A minibinder against a NIL domain-containing protein

The target is a NIL domain-containing protein from Lactobacillales, and the sequence used here may be a single domain of it. Its site consists of an exposed β-strand edge, a largely hydrophobic sheet face, and a neighbouring loop that leads into a helix. All structures and effects described here are computed predictions, not measurements.

Target sequence: ALVHNLKDNEVFARLSYVGYTTDEPLIAGLFRDFNVTANILYGNIEILQETPVGSLLVILSGESAQLKAALGTLRDHHVTVELIKGGQSL

Starting binder, 69 residues: NPGDEIIIDLTSEDLEKMSPEELIAFIVKNALDAKKKGKSVTFNFGGIPDGDLADAFFKAVPELAKLLN

Predicted starting complex, target first:
């Protein structure tokens, strides 16, 4: 696996976004709003049937309740969150 | 044709030299160039150095959607 030594306070996730218009700083705001840090390992944009889709592979670090809140905020802004490793309760 | 795809790879070092605005412009320009040639495009980016650039990455998506319509 790409990441096999996650700490207890880390989750490895894919964040996918099809692009609703927003000025909200979705990734940059994670630390300010939730004390969650993001290590962004990889990004990708593909055109699927003329619809562009952006995806980020990230390690998010933070307290469990704050991680849950942060992921909820991302989902509320139409970011699809796929938990690849860690964060089973999120 | 089924194999007609342009793949654009930027390293984390490439990204460290770009502002959020430059990243959006880069993505938009290359996607339009690919469309003009009748080709699909895929962008792959290595580690993204900060959240402002990651948000620019996400902002580029709706800009592409506008331009592809």
């Amino acid at each position: 696996a790409l990441v096999h030594n996650l700490k207890d306070n880390e989750v490895f996730a894919r964040l996918s976004y099809v692009g609703y218009t927003t000025d909200e700083p979705l990734i940059a705001g994670l630390f300010r709003d939730f004390n969650v840090t993001a290590n962004i390992l990889y990004g990708n944009i593909e055109i699927l049937q003329e619809t562009p889709v952006g995806s980020l592979l990230v390690i998010l670090s933070g307290e469990s309740a704050q991680l849950k809140a942060a992921l909820g905020t991302l989902r509320d802004h139409h970011v699809t969150v796929e938990l690849i490793k860690g964060g089973q309760s999120l | 044709n089924p194999g007609d795809e342009i793949i654009i790879d930027l390293t984390s070092e490439d990204l460290e030299k770009m502002s959020p605005e430059e990243l959006i412009a880069f993505i938009v320009k290359n996607a339009l160039d690919a469309k003009k040639k009748g080709k699909s495009v895929t962008f792959n980016f290595g580690g993204i150095p900060d959240g402002d650039l990651a948000d620019a990455f996400f902002k580029a998506v709706p800009e592409l959607a506008k331009l592809l319509n």

At the start, the binder's second strand and the loop after it pair with the target edge from I40 to I45. The binder's third helix covers the sheet face, and its D55 hydrogen-bonds to the backbone of target L26, I27 and A28. Each trial mutates the best design so far and is compared with it. Residues belong to the binder unless marked as the target's.

The first trial is F45→N, in the pairing strand, where the phenylalanine rests against target G43 and shares a backbone hydrogen bond with it. The predicted verdict is a large loss. The asparagine bonds instead to the backbone of target I40 and L41, the binder shifts, and F43 loses its bonds to target N44 and I45. A polar side chain here may compete for backbone partners and disturb the pairing.

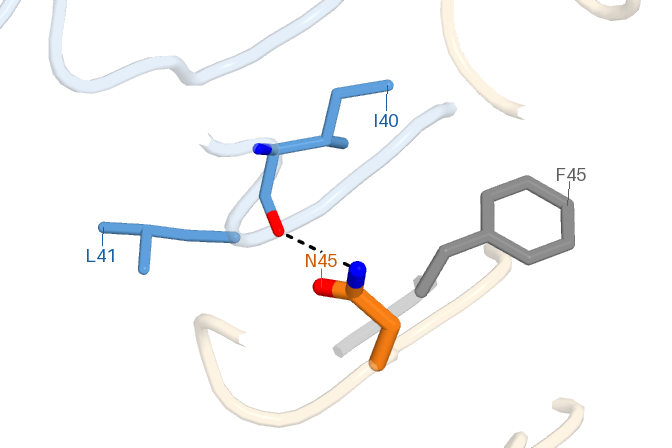
F45→N near target I40 and L41, with the old side chain in gray, the new one in orange and target residues in blue. Here and below, any dashes link polar atoms that lie close in one sampled model; only those that persist from model to model count as bonds in the text.

P49→D changes a loop proline that has no lasting contact with the target. The variant shows poorer predicted binding. The aspartate finds no partner either, and the small changes in contacts elsewhere do not explain the result.

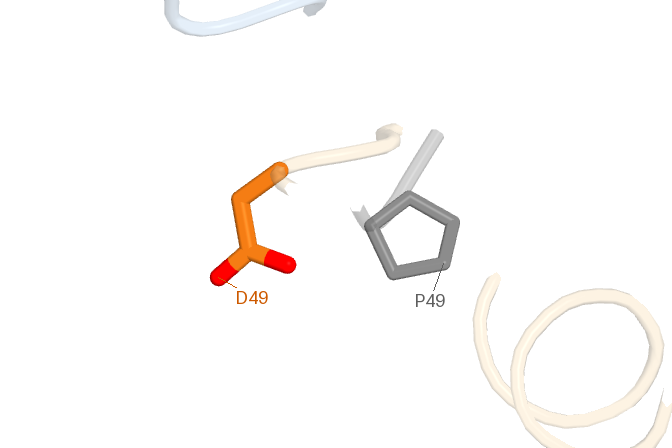
P49→D, with no target residue near enough to draw.

D52→S/F58→Y/L68→A alters the third helix. D52 grazes target A28, F58 lies among target L15, Y17, I27 and L56, and L68 meets target I47. The computed consequence for complex formation is a large loss. S52 remains peripheral, A68 falls short of the target, and Y58 hydrogen-bonds to the backbone of target L15 while leaving target I27. Burying a hydroxyl in a hydrophobic pocket may cost more than the bond repays, though the three effects cannot be separated.

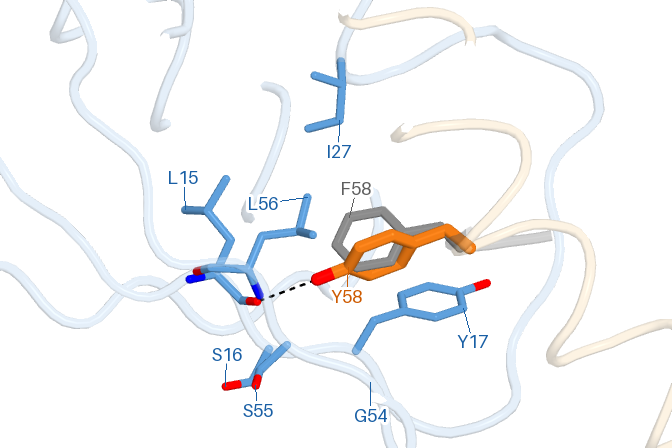
F58→Y among target L15, Y17, I27 and L56.

V41→I enlarges a strand residue that lightly brushes target I45, E46 and I47. Predicted binding stays about where it was. The isoleucine makes the same faint contacts, so its extra carbon seems to find nothing to fill, and the valine is kept.

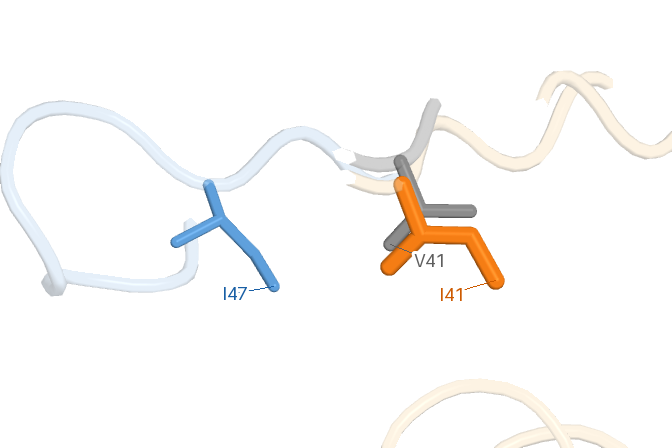
V41→I beside target I47.

F43→I replaces a strand residue whose ring lies on target I45 and whose backbone bonds to target N44 and I45. The modelled verdict is a large loss. Of these contacts, only the backbone bond to target I45 survives. The shorter, β-branched side chain probably cannot cover the surface that the ring reaches.

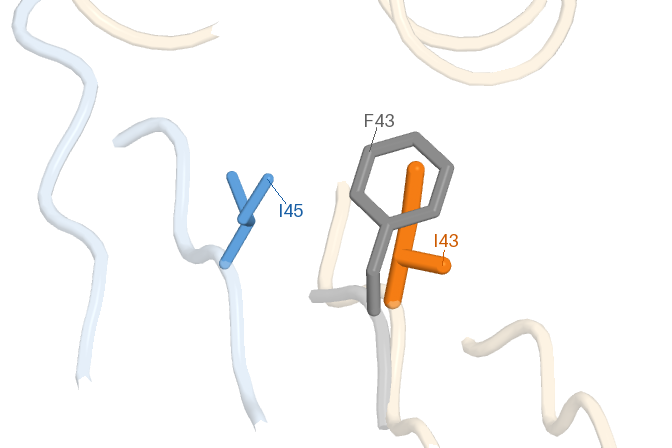
F43→I next to target I45.

F43→V puts a still smaller residue in place of the same ring over target I45. This variant shows much poorer predicted binding. The valine's backbone pairs with target G43, while F45 and G47 lose their bonds to the target edge. Side-chain packing at position 43 may therefore help to hold the strands in register.

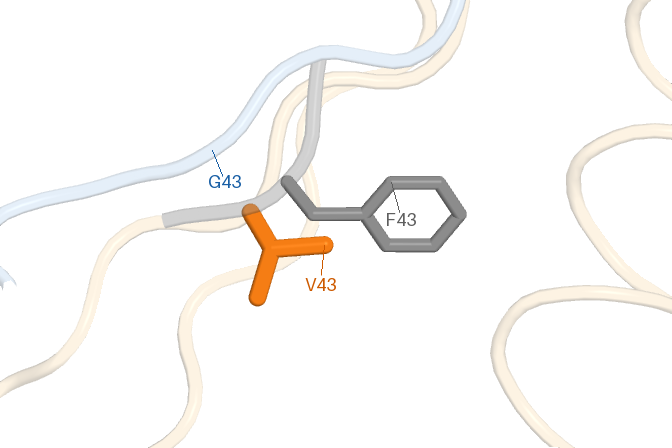
F43→V next to target G43.

In N44→Y/K59→H/V61→N, the original N44 hydrogen-bonds to target Y42 and N44, K59 skims target T22 and D23, and V61 nestles among target V18, G19, I45 and P52. The expected consequence for the complex is a large loss. The binder can no longer be placed reliably, so its new contacts are unknown. An amide in the hydrophobic seat of V61 is one plausible cause, but it is not tested alone.

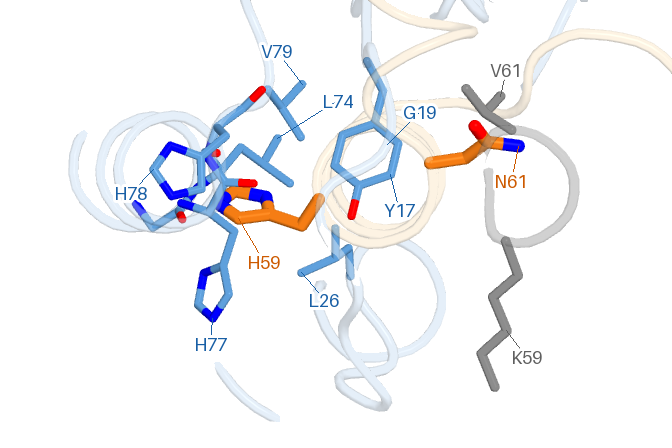
V61→N and K59→H laid onto the earlier pose, with target residues including Y17, G19, L26 and H77.

N44→D/G51→P/F58→I changes the asparagine bonded to target Y42 and N44, a helix glycine just reaching target I27 and A28, and the ring in the pocket by target Y17. Predicted binding goes up, and this becomes the best design so far. The pose shifts: D44 lies against target Y42, P51 rests on target I27 and A28, I58 contacts target Y17, I27 and L56, and K35 forms a salt bridge with target E50. Proline can steady the start of a helix while adding nonpolar surface, but no single mutation can be credited.

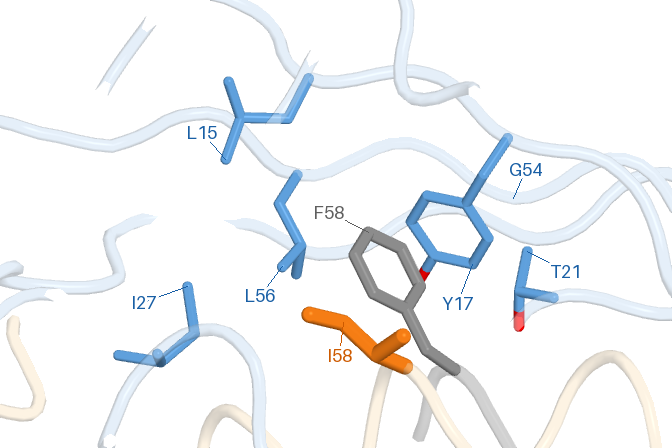
F58→I among target L15, Y17, I27 and L56.

Next comes F43→L/F45→A/P62→A. In the shifted pose, F43 pairs with target G43, F45 lies along target I40 to Y42, and P62 is only just in reach of target G19 to T21. The predicted verdict is neutral, and the mutations are not kept. L43 pairs with target I45 and A45 with target G43, as in the starting register. Neither ring seems indispensable in this combination, which suggests that the earlier losses reflect β-branching at 43 and polarity at 45.

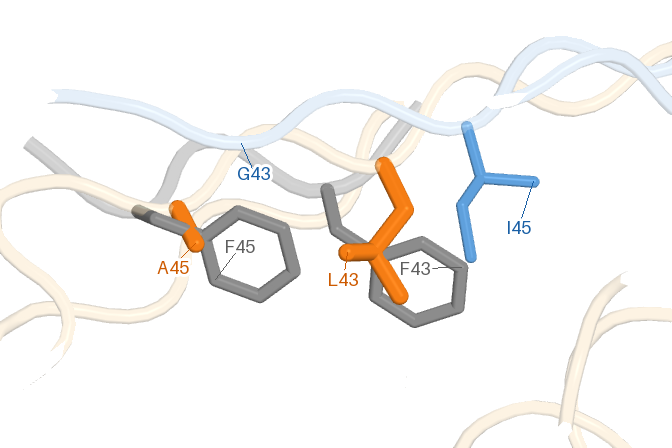
F45→A and F43→L with target G43 and I45.

F43→Y/I48→Q/A54→W changes two residues that bond through their backbones, to target G43 and I40 respectively, and a helix alanine facing target I27 and I40. The variant shows poorer modelled binding. Both backbone bonds persist, and the tryptophan also reaches target A38 and L60, but D55 loses its packing against target L26. The large ring may crowd the helix, although the other mutations could contribute.

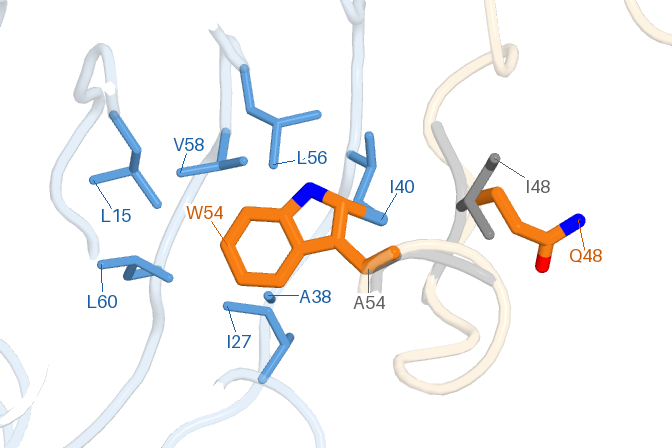
A54→W and I48→Q with target residues including I27, A38, I40 and L60.

I48→V shortens the loop residue whose backbone bonds to target I40. The predicted consequence for complex formation is no real difference, and the isoleucine stays. Valine makes the same bond, as might be expected of a contact made by the main chain.

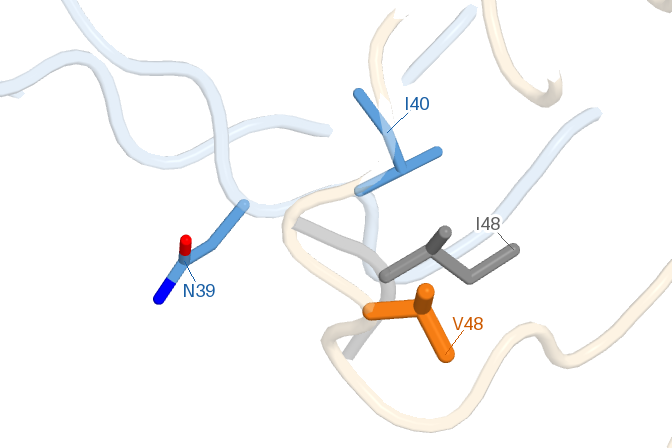
I48→V beside target N39 and I40.

P62→K replaces the helix proline at the fringe of target G19, Y20 and T21. Computed binding goes up, and the lysine is carried forward. It forms a salt bridge with target D23, while the backbone of G47 gains a bond to target N39. Removing a mid-helix proline may also help, but the earlier combination with alanine here was neutral, so the lysine's charge and reach are the likelier reason.

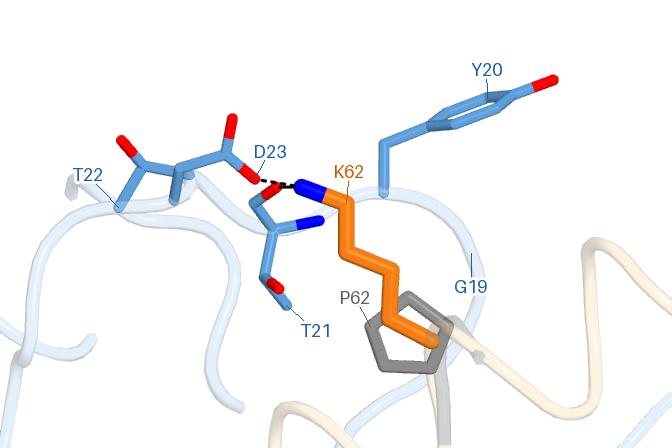
P62→K beside the target loop from G19 to D23.

A31→Y/F45→W/D52→K changes a second-helix alanine touching target I45, the strand ring lying on target I40 and Y42, and the aspartate near target A28. The predicted verdict is a large loss. Y31 meets target I47, W45 moves over target G43 to I45 and L56, and K52 has no stable partner. The salt bridge from K35 to target E50 disappears. Two bulkier side chains may force a poorer fit, though their shares are unknown.

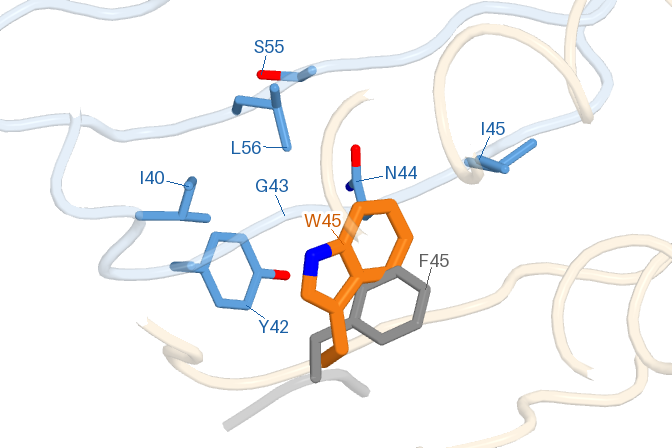
F45→W with target residues including Y42, G43, I45 and L56.

In I48→N/P49→S/I58→M, the original I48 pairs with target I40, P49 brushes target A38 and N39, and I58 contacts target Y17, I27 and L56. The variant shows essentially unchanged predicted binding and is set aside. N48 adds a backbone bond to target N39, S49 stays marginal, and M58 keeps only target Y17. Added hydrogen bonding in the loop may offset thinner packing in the pocket.

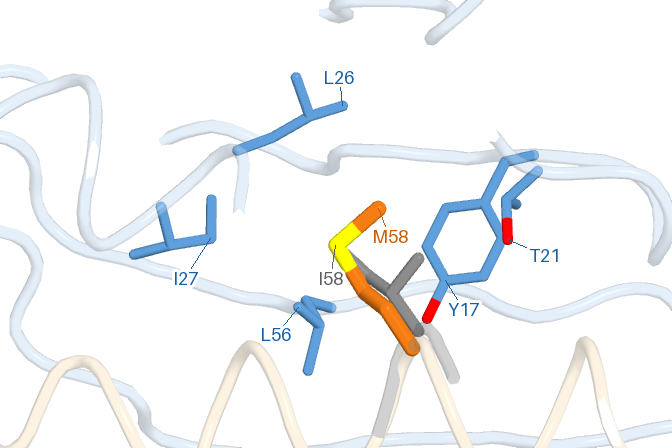
I58→M with target Y17, T21, L26, I27 and L56.

L53→Y/F57→Y/L64→Q adds polar groups along the third helix. L53 touches target I40, F57 spans target Y17, G43 to I45 and L56, and L64 covers target I45 and P52. The modelled consequence for the complex is a large loss. Y53 loses steady contact, Q64 retains only target P52, and Y57 hydrogen-bonds to the backbone of target N44 and S55. Those bonds probably fail to repay the combined cost of lost packing and of stripping water from polar groups.

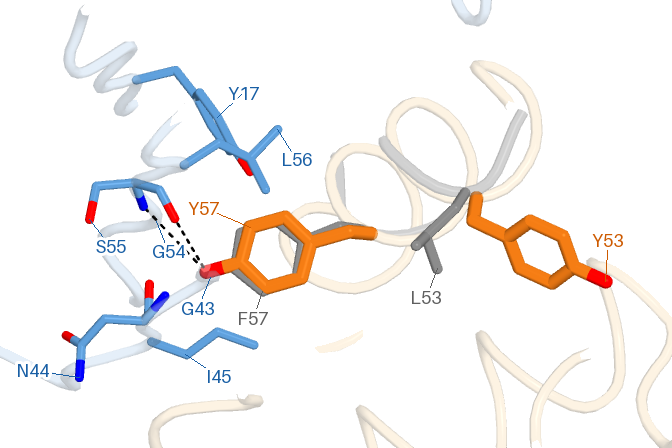
F57→Y and L53→Y with target residues including Y17, N44, S55 and L56.

P49→S/P51→G/I58→F changes the proline near target A38 and N39, the proline on target I27 and A28, and the pocket isoleucine against target Y17, I27 and L56. Predicted binding stays put, as does the best design so far. S49 and G51 make only light contact, F58 meets target L15, Y17 and L56, and D50 gains a backbone bond to target A38. Since positions 51 and 58 return to their starting residues, neither P51 nor I58 appears essential here.

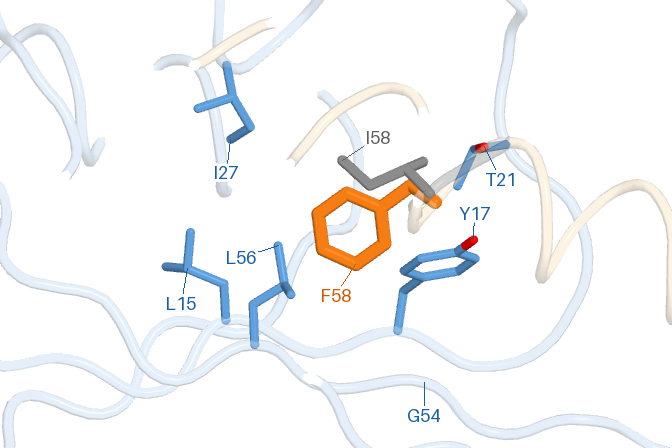
I58→F among target L15, Y17, I27 and L56.

F57→M replaces the central helix ring, which presses on target Y17, G43 to I45 and L56. The computed verdict is a gain, making this the best design so far. The methionine only brushes target Y17, I45 and L56, but binder I27 now meets target I45, and V41 both pairs with and rests on target I47. A slimmer, flexible side chain may let the surrounding structure settle closer, even as its own contacts diminish.

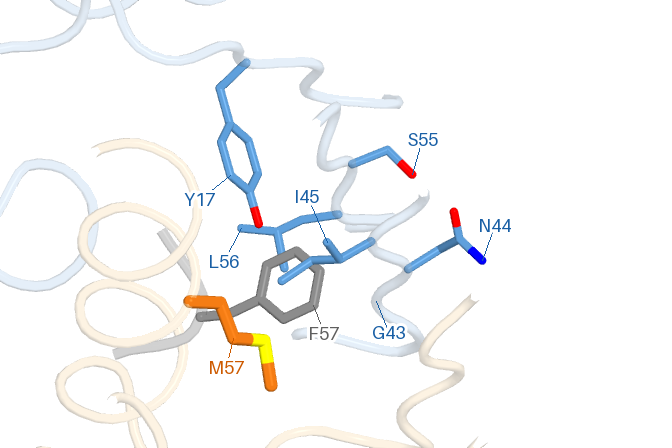
F57→M with target residues including Y17, G43, I45 and L56.

A54→I enlarges the helix alanine that now faces target I27 and L56. The variant shows much poorer predicted binding. The isoleucine adds contact with target I40, but F43 and G47 each lose a bond to the target edge, and D55 no longer rests on target I27. As with the tryptophan tried here, extra bulk seems to wedge the partners apart.

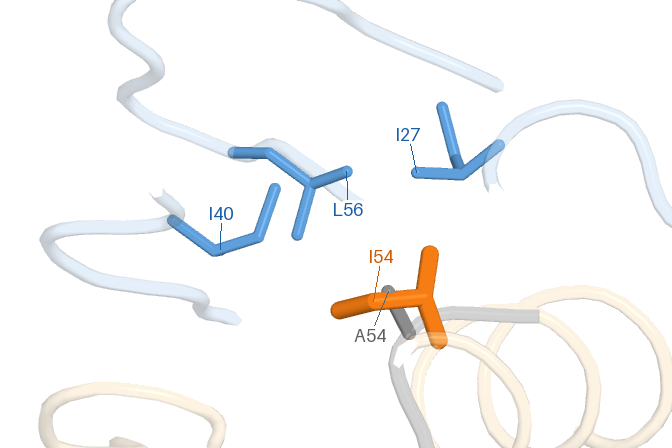
A54→I among target I27, I40 and L56.

P51→A replaces the proline lying against target I27 and A28. The expected consequence for complex formation is no clear difference, and the proline is retained. Alanine touches the same two residues, so a small nonpolar side chain appears sufficient.

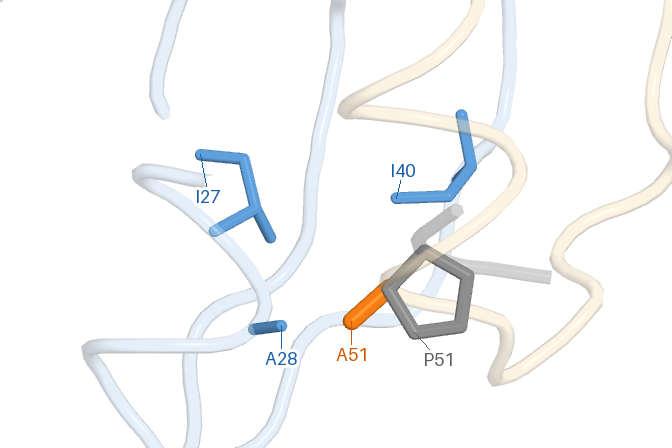
P51→A with target I27, A28 and I40.

The best design overall carries N44→D/G51→P/F57→M/F58→I/P62→K. It is predicted to bind far better than the start, and its interface is modelled with confidence.

Final sequence: NPGDEIIIDLTSEDLEKMSPEELIAFIVKNALDAKKKGKSVTFDFGGIPDPDLADAMIKAVKELAKLLN

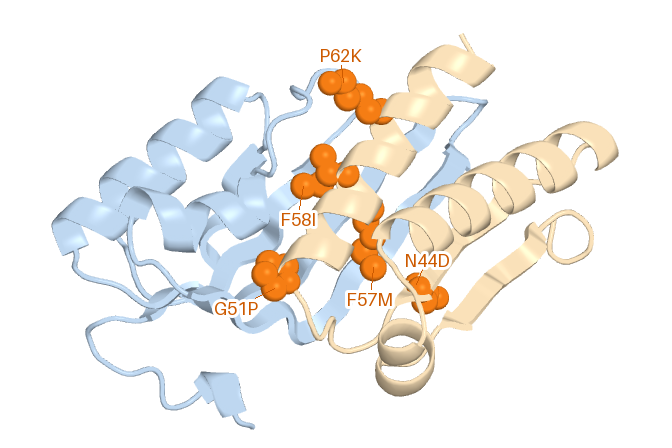
The final complex, with the target in pale blue, the binder in pale orange and the side chains that differ from the start as orange spheres.

The predictions favor a binder that pairs its backbone, from positions 41 to 48, with the target edge from I40 to I47, and lays a nonpolar helix face across the sheet. Phenylalanine suits strand positions 43 and 45, though leucine and alanine are tolerated together, and D44 bonds to target Y42 and N44. In the helix, the favored residues are a small alanine at 54, a flexible methionine at 57 and hydrophobic side chains at 58, 61 and 64. Polar contacts line the rim, with D55 on the backbone of target L26 to A28, K62 against target D23 and K35 against target E50. Positions 41, 48 and 51 accept modest changes.

The predictions disfavor β-branched residues at 43, asparagine at 45, aspartate at 49 and bulk at 54. Less certainly, since the evidence comes from combined mutations, they also disfavor polar groups on the buried helix face. On this target, a side chain that lets strand and helix sit well together is expected to serve better than one that merely makes more contacts of its own.